Q: The target is a YgiT-type zinc finger protein from Chloroflexota: MNEHVCRTCGGPLEAQRVTRLQQYAGHWYLIENVPALVCRQCGEQYFTPDAHDLVVDLVSGGGEPVRTEMVAVYDAERSST

The starting antibody Fv, with heavy (H:) and light (L:) chains each numbered sequentially, is: VH: QVQLQQSRAELARPGASVKMSCKASGYTFTSLLIQWVKQRPGQALEWIGYIITRSGITKNNQKFKDKATLTADKSSSTAYMQLSSLTSDDSAVYYCARNLADESYWGQGTTLTVSS VL: DIVLTQSPAILSVTPGDSVSLSCRASQSIILFLHWYQQRSHESPRLLITYALSSLSGIPSRFSGNGSGTDFTLNINSVETEDFGMYFCQQSEEYPYTFGGGTKLEIK

Co-folded model of the target and the binder:
């Protein structure tokens, strides 16, 4: 019997390095080059506990960012001209 | 080339403590998660835990909670493991390692012999 | 804790033989399974990560397959430098655990 690998959809997983979006203390951070398994069917991502802990440590400890990005913010209930 | 250089072999008596080191070179130490592994002769490897070198935060296997203390010194790019209350069961080779996805660098191991 | 059971414990072969080493997990670990080689008096060497992915510089005769709970390391046409210990490790949950190993020895 074949076991399904993706817990969301049963699709196949592939090893990749991804950019992870992480919220911490009211701010958003991008963490590049994080190792992950990615479902080729639905895009669900899986991380080892130590990869996750490293991500949290980077954003929570005030690590030095390599750069910053401007992000547009929209409100679905507001329109402005 | 990335290298993890471990301290030399230790001989200790029961009840003592030892502190071994793992020096990283060719690599930015402060961005690393350094893992420690125990290998008794002819037995499986056991994961002791890790230290995140930038913050000093550790995660320990519950089995080693009161046995092993992990620290790091950013200025010397060195991780440390202290083993306390030594018994003959602590006689083993201890490895430090950097393992994250396709990155795998192991130290050469430090042999600890505990004898009366 | 997740138990990894490797079989066989000892595998005696002649150079040129092809072999398969088994690792079974006590619960699903998806693809978070890694294969190491350890020759006598050496540090472990990572061969396969995420069950299927060979590291750069690993000979193509090494390959991994499996997922979930059943995993295999294949060595196609064993060479003399391949003798030693092989073990699997899971990284799905803490504490990380290792299998008991398979000793690959010359017949």
């Amino acid at each position: 019997m074949n076991e399904h690998v993706c817990r969301t959809c049963g699709g196949p997983l592939e090893a990749q390095r991804v950019t992870r979006l992480q919220q911490y203390a009211g701010h958003w951070y991008l963490i590049e080059n994080v190792p992950a398994l990615v479902c080729r069917q639905c895009g669900e991502q899986y991380f080892t506990p130590d990869a996750h802990d490293l991500v949290v440590d980077l954003v929570s400890g005030g690590g030095e960012p390599v750069r910053t990005e401007m992000v547009a913010v929209y409100d679905a209930e507001r329109s402005s001209t | 080339q990335v290298q993890l250089q471990q301290s030399r072999a230790e001989l200790a008596r029961p009840g003592a403590s030892v502190k071994m080191s793992c020096k990283a070179s060719g690599y930015t130490f402060t961005s690393l998660l350094i893992q420690w592994v125990k290998q008794r002769p002819g037995q499986a490897l056991e994961w002791i835990g890790y230290i995140i070198t930038r913050s000093g935060i550790t995660k320990n296997n519950q089995k080693f909670k009161d046995k092993a203390t992990l620290t790091a010194d950013k200025s010397s790019s060195t991780a440390y493991m202290q083993l306390s209350s030594l018994t003959s069961d602590d006689s083993a080779v201890y490895y430090c390692a950097r393992n994250l996805a396709d990155e795998s660098y192991w130290g050469q191991g430090t042999t600890l012999t505990v004898s009366s | 804790d997740i138990v990894l059971t490797q079989s066989p414990a000892i595998l005696s072969v002649t150079p040129g033989d092809s072999v398969s080493l088994s690792c079974r997990a006590s619960q699903s670990i998806i693809l978070f399974l890694h294969w190491y080689q350890q020759r006598s008096h050496e540090s472990p060497r990572l061969l396969i990560t995420y069950a299927l992915s060979s590291l750069s510089g690993i000979p193509s005769r090494f390959s991994g397959n499996g997922s979930g709970t059943d995993f295999t390391l294949n060595i196609n046409s064993v060479e003399t430098e391949d003798f030693g210990m092989y073990f699997c490790q899971q990284s799905e949950e803490y504490p990380y655990t290792f299998g008991g190993g398979t000793k690959l020895e010359i017949k």

A: All structures and outcomes here are computed, and none is confirmed by experiment.

Q: Suppose L:Phe32 to Tyr is made in CDR-L1. Does the antibody become a poorer binder?

A: Yes, it is predicted to. The phenylalanine rests against target Leu37, Tyr46, Phe47 and Thr48. Tyrosine trades some packing for backbone hydrogen bonds, and L:Ile30 loses target Tyr46. The hydroxyl may suit this largely nonpolar patch poorly.

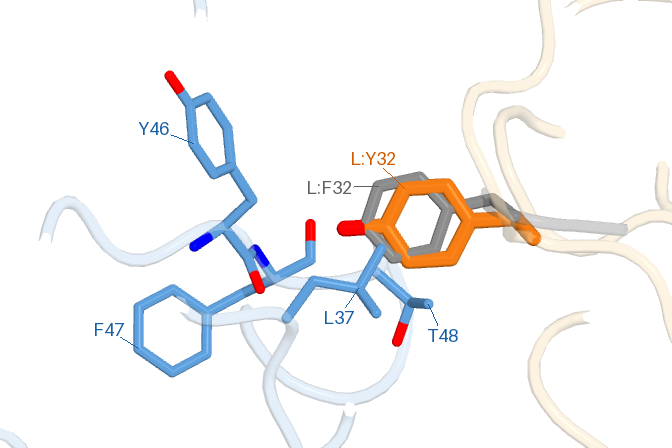
L:Phe32 to Tyr, with the old side chain gray, the new one orange, and target Leu37, Tyr46, Phe47 and Thr48 blue. In every panel, a dashed line is a polar contact in that particular model; a bond that most other predictions lack is treated as absent in the text.

Q: Imagine a variant differing only by H:Ile52 to Leu, in CDR-H2. How does its affinity compare?

A: Predicted affinity is higher, making this the best design so far. Both isomers touch target Leu54 and Asp57, but H:Tyr50 now also meets target Asp50. Moving the side chain's branch point may help its neighbours settle.

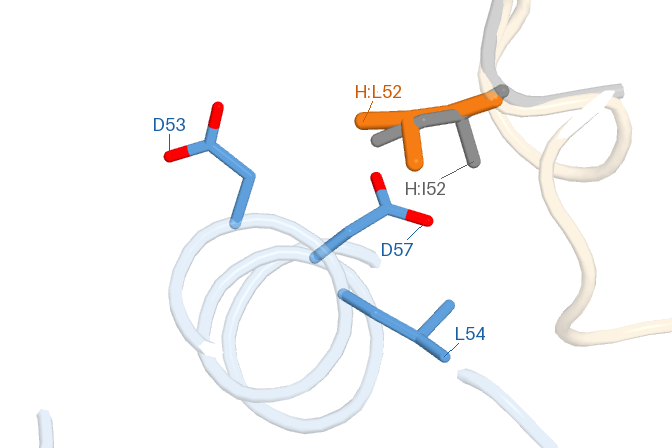
H:Ile52 to Leu, beside target Asp53, Leu54 and Asp57.

Q: What is expected from adding H:Arg54 to Glu, in the same loop?

A: Binding is likely impaired. Arginine forms a salt bridge with target Asp57 and hydrogen bonds to the target backbone at Asp57 and Gly61. Glutamate only grazes this region, and its negative charge probably repels the aspartate.

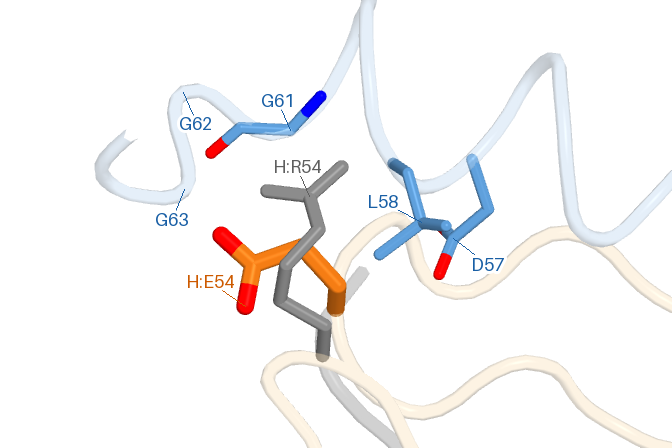
H:Arg54 to Glu, near target Asp57, Gly61, Gly62 and Gly63.

Q: Suppose CDR-H3 carries H:Asp102 to Phe. Is binding poorer?

A: No, it is modelled as about equal, and the substitution is not kept. A salt bridge with target Arg17 gives way to packing against target Ala15, Gln16, Arg17 and Pro35, which may offset the loss.

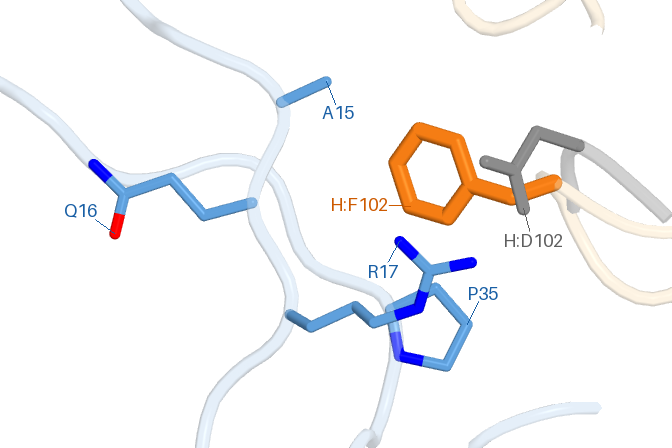
H:Asp102 to Phe, with target Ala15, Gln16, Arg17 and Pro35.

Q: Imagine only H:Ile57 to Phe, in CDR-H2. Where does affinity stand?

A: It is roughly unchanged in the prediction, so isoleucine stays. Isoleucine just brushes target Asp57, whereas the ring lies against target Asp53. A nonpolar ring may gain little from an acidic neighbour.

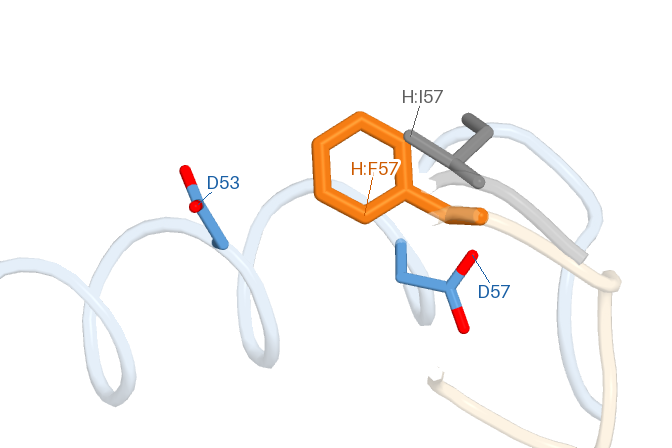
H:Ile57 to Phe, beside target Asp53 and Asp57.

Q: What is the outlook for L:Phe32 to Tyr now that H:Leu52 is present?

A: Binding is likely much impaired. Tyrosine hydrogen bonds to the backbone of target Phe47 but gives up phenylalanine's contacts with target Leu37 and Tyr46. H:Leu33 also parts from target Asp50.

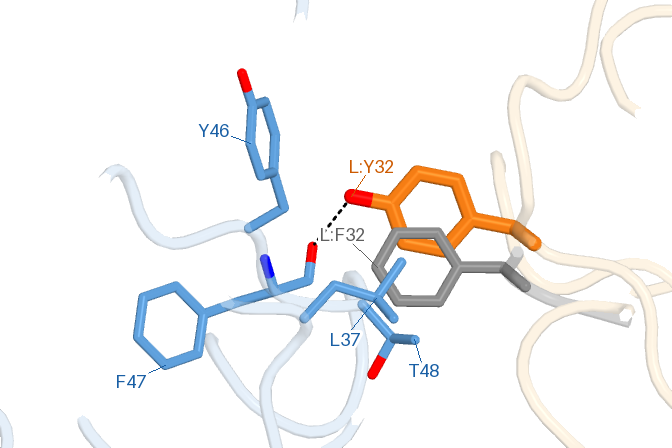
L:Phe32 to Tyr, among target Leu37, Tyr46, Phe47 and Thr48.

Q: Suppose it is L:Phe32 to Trp instead. Is that a poorer binder?

A: Yes, far poorer by prediction. Tryptophan touches the same target residues as phenylalanine, so the contacts do not explain the drop. Its larger ring system may fit awkwardly.

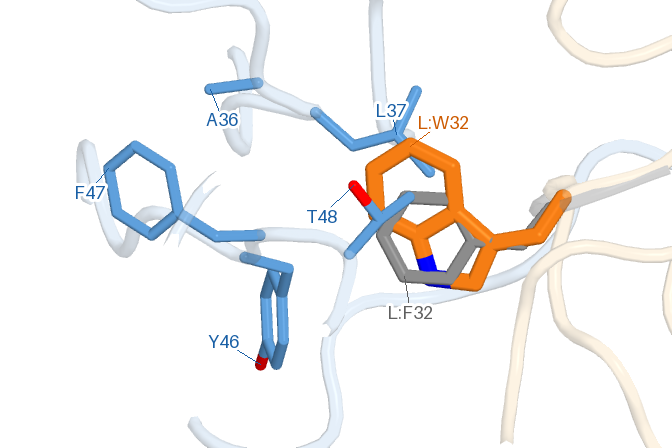
L:Phe32 to Trp, among target Leu37, Tyr46, Phe47 and Thr48.

Q: Picture the best design so far with H:Leu52 to Lys. How does affinity compare?

A: Expected affinity is far lower. Leucine lies against target Leu54 and Asp57, while the lysine variant cannot be placed reliably on the target, leaving its contacts unknown. The position may need a nonpolar side chain.

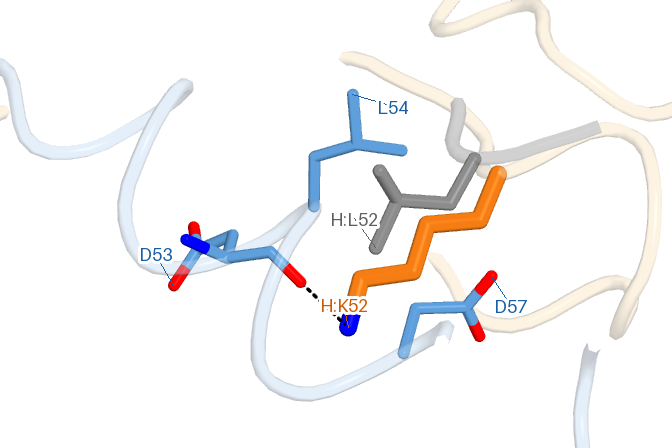
H:Leu52 to Lys, with target Asp53, Leu54 and Asp57.

Q: What is expected of L:Tyr94 to Thr, in CDR-L3?

A: Binding is likely comparable, and tyrosine stays. Threonine keeps the contact with target Pro49 but drops hydrogen bonds to target Asp50 and Asp53. H:Tyr50 gains one to that Asp50's backbone, perhaps compensating.

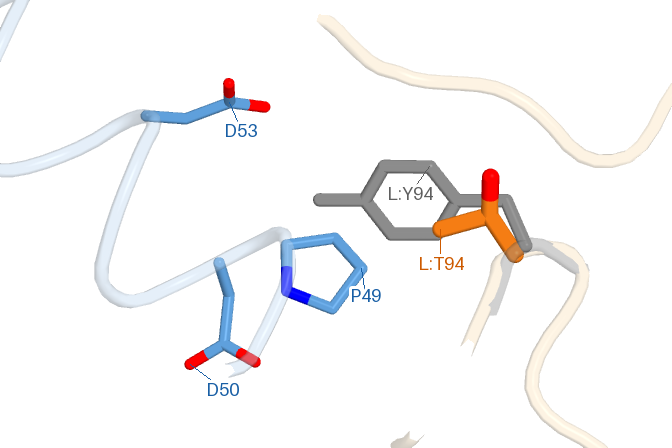
L:Tyr94 to Thr, beside target Pro49, Asp50 and Asp53.

Q: Suppose L:Phe32 to Val is present. Does binding suffer?

A: Yes, it is predicted to weaken. Valine retains target Thr48 but loses target Leu37, Tyr46 and Phe47. Though nonpolar, it seems too short to span the patch.

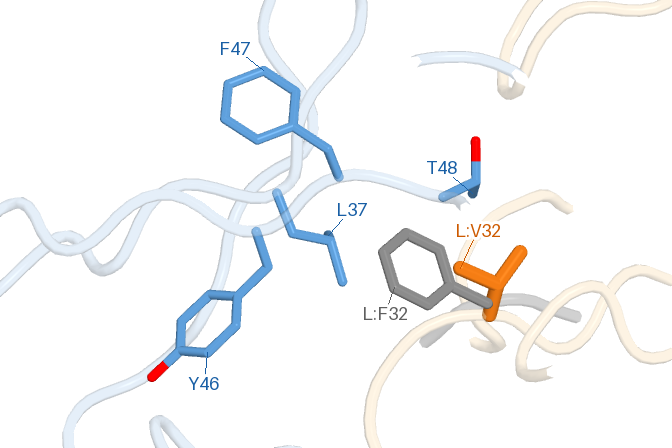
L:Phe32 to Val, with target Leu37, Tyr46, Phe47 and Thr48.

Q: Imagine L:Tyr50 to Ile alone, in CDR-L2. What happens to affinity?

A: Computed affinity falls sharply. Tyrosine covers target Ala15, Pro35 and Leu37, and isoleucine misses the proline. A broad, flat ring probably suits these target strands better.

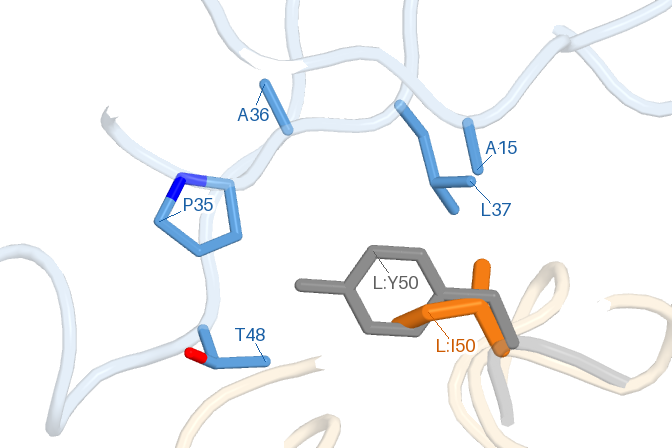
L:Tyr50 to Ile, near target Ala15, Pro35 and Leu37.

Q: How should H:Ser31 to Asp, in CDR-H1, fare?

A: Binding is likely similar, so serine remains. It only skims target Leu54 and Leu58, and aspartate makes no lasting contact, so little appears to be at stake.

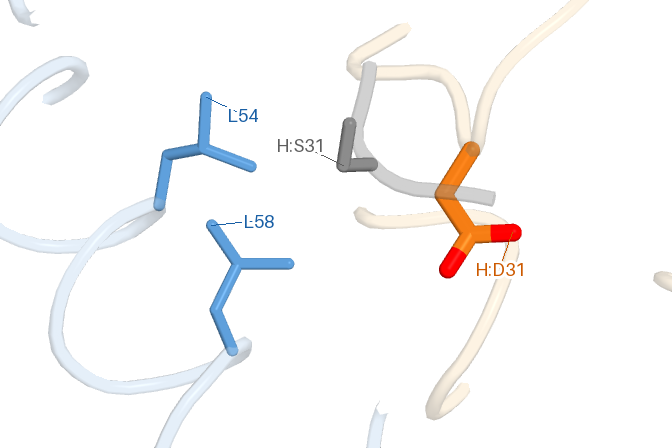
H:Ser31 to Asp, near target Leu54 and Leu58.

Q: Suppose CDR-L1 carries L:Ile30 to Val. Is the binder poorer?

A: Yes, according to the prediction. Isoleucine nestles against target Val5, Arg7, Leu13 and Tyr46. Valine, one carbon smaller, hardly reaches the target, suggesting that length matters here.

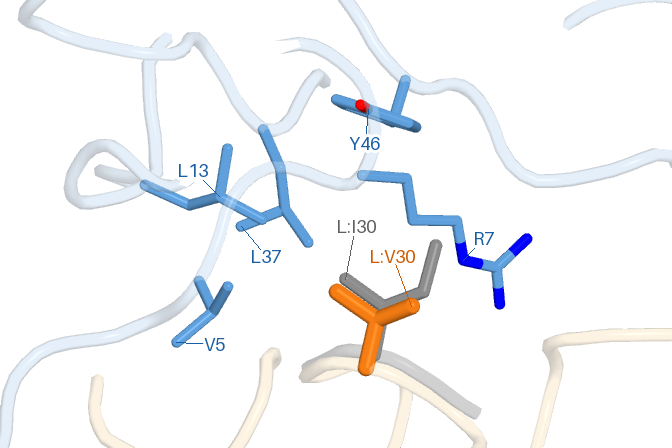
L:Ile30 to Val, with target Val5, Arg7, Leu13, Leu37 and Tyr46.

Q: Imagine the sole difference is L:Glu92 to Asp, in CDR-L3. How does affinity compare?

A: Modelled affinity is higher, and this becomes the best design so far. Either acid forms a salt bridge with target Arg7, but now L:Ile30 reaches target Leu37 and L:Ser91 meets target Thr48. The shorter side chain may let the light chain sit closer.

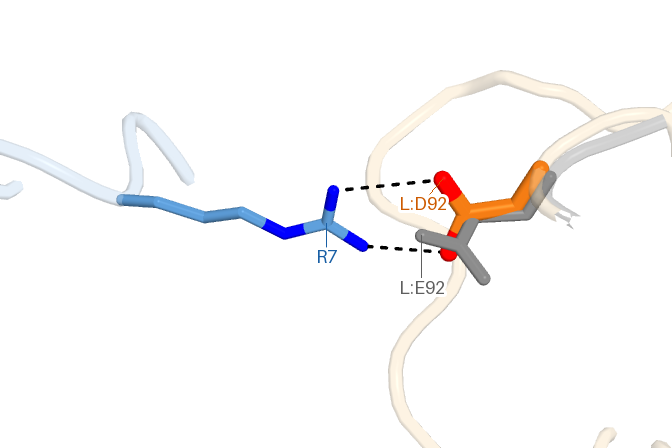
L:Glu92 to Asp, beside target Arg7.

Q: Against that design, what is expected from L:Ser53 to Trp, in CDR-L2?

A: Binding is likely much impaired. Serine scarcely meets target Ala15, while tryptophan presses on target Glu14, Ala15 and Leu37, and H:Arg54 gains target Gly62. However, L:Ile30 loses target Leu13 and Leu37, and the L:Ser28 backbone loses its hydrogen bond to target Arg7. The added bulk may dislodge CDR-L1.

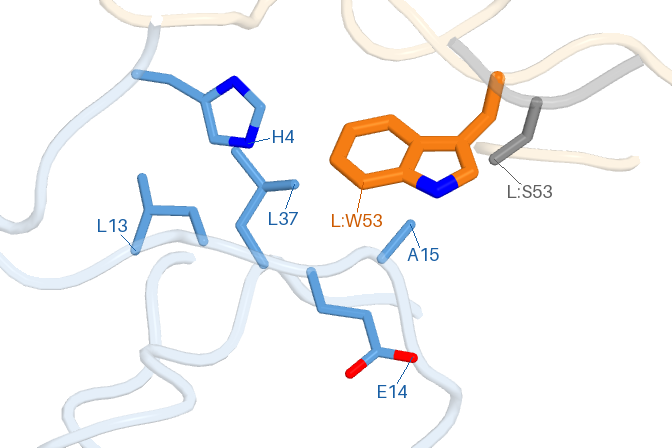
L:Ser53 to Trp, near target Leu13, Glu14, Ala15 and Leu37.

Q: Suppose H:Asp102 to Thr is made. Is binding poorer?

A: Yes, it is computed to be. Threonine touches and hydrogen bonds to target Arg17 but forfeits the salt bridge. Despite contacts gained elsewhere, H:Gln35 loses its hydrogen bond to target Asp50. Threonine may fall short because it offers neither aspartate's charge nor phenylalanine's broad packing.

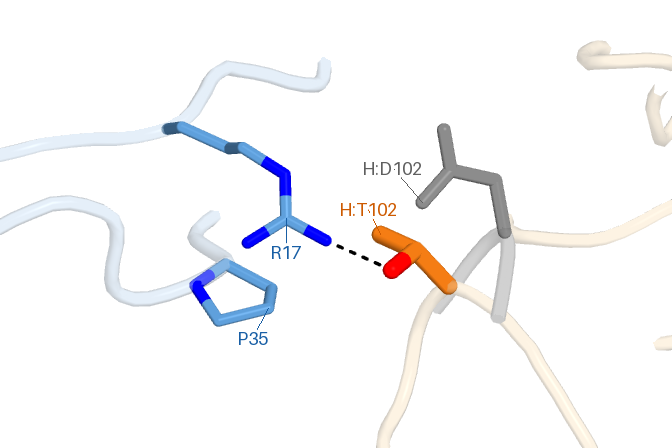
H:Asp102 to Thr, beside target Arg17 and Pro35.

Q: Imagine L:Phe32 to Tyr with L:Asp92 also in place. How does affinity compare?

A: Predicted affinity is far lower. Tyrosine keeps most of the packing and hydrogen bonds to the backbone of target Tyr46 and Phe47. Yet H:Gln35, L:Ser28 and L:Ser91 lose target Asp50, Arg7 and Thr48, respectively. Accommodating the hydroxyl seems to disturb the wider interface.

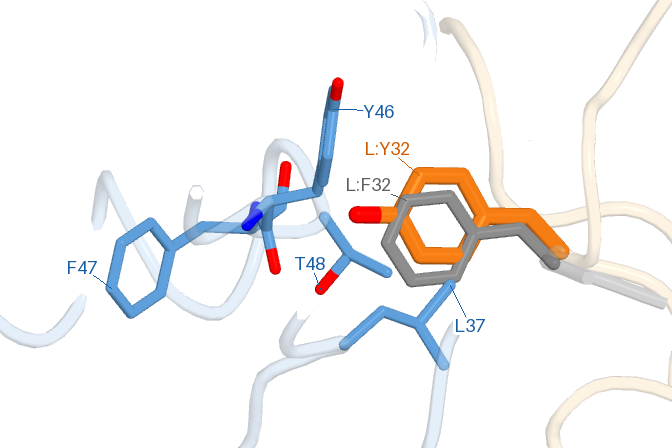
L:Phe32 to Tyr, with target Leu37, Tyr46, Phe47 and Thr48.

Q: What is the expected outcome of L:Tyr94 to Val?

A: Binding is likely improved, and the substitution is kept. Valine holds target Pro49 without tyrosine's hydrogen bonds. H:Tyr50 gains hydrogen bonds to the backbone of target Pro49 and Asp50, and H:Leu52 reaches target Asp53, although H:Gln35 and H:Leu100 lose target Asp50 and Ala51, respectively. A smaller residue may make room for H:Tyr50. Similarly sized threonine gives no gain on an earlier design, so valine's nonpolar character may also count.

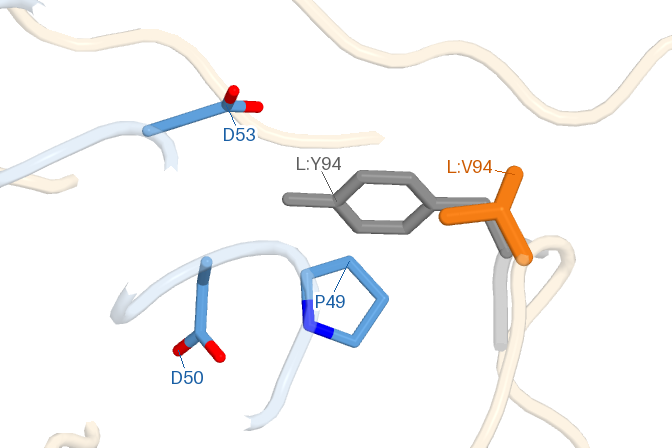
L:Tyr94 to Val, beside target Pro49, Asp50 and Asp53.

Q: Which design is best overall?

A: The one combining H:Ile52 to Leu, L:Glu92 to Asp and L:Tyr94 to Val. It is predicted to bind far better than the start, with a confidently modelled interface: VH: QVQLQQSRAELARPGASVKMSCKASGYTFTSLLIQWVKQRPGQALEWIGYILTRSGITKNNQKFKDKATLTADKSSSTAYMQLSSLTSDDSAVYYCARNLADESYWGQGTTLTVSS VL: DIVLTQSPAILSVTPGDSVSLSCRASQSIILFLHWYQQRSHESPRLLITYALSSLSGIPSRFSGNGSGTDFTLNINSVETEDFGMYFCQQSDEVPYTFGGGTKLEIK

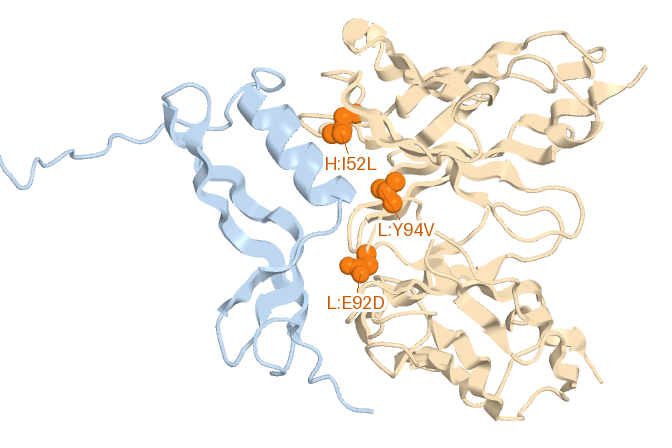
The final complex, with the target pale blue, the binder pale orange, and side chains that differ from the start as orange spheres.

Q: What does this target want from a binder?

A: The predictions favor closely fitted nonpolar side chains around target Leu37: isoleucine at L:30, phenylalanine at L:32 and the tyrosine ring at L:50. Along the target's helical stretch from Pro49 to Asp57, they favor leucine at H:52 and compact valine at L:94, with H:Tyr50 and L:Tyr96 supplying hydrogen bonds.

Among charged residues, they favor the short L:Asp92 opposite target Arg7, and H:Arg54 near target Asp57 and the following glycine loop. H:Asp102 pairs with target Arg17, though phenylalanine there does about as well.

They disfavor adding a hydroxyl or bulk at L:32, shrinking L:30, L:32 or L:50, and placing tryptophan at L:53, lysine at H:52, glutamate at H:54 or threonine at H:102. Extra local contacts appear to be a poor bargain when they unseat CDR-L1.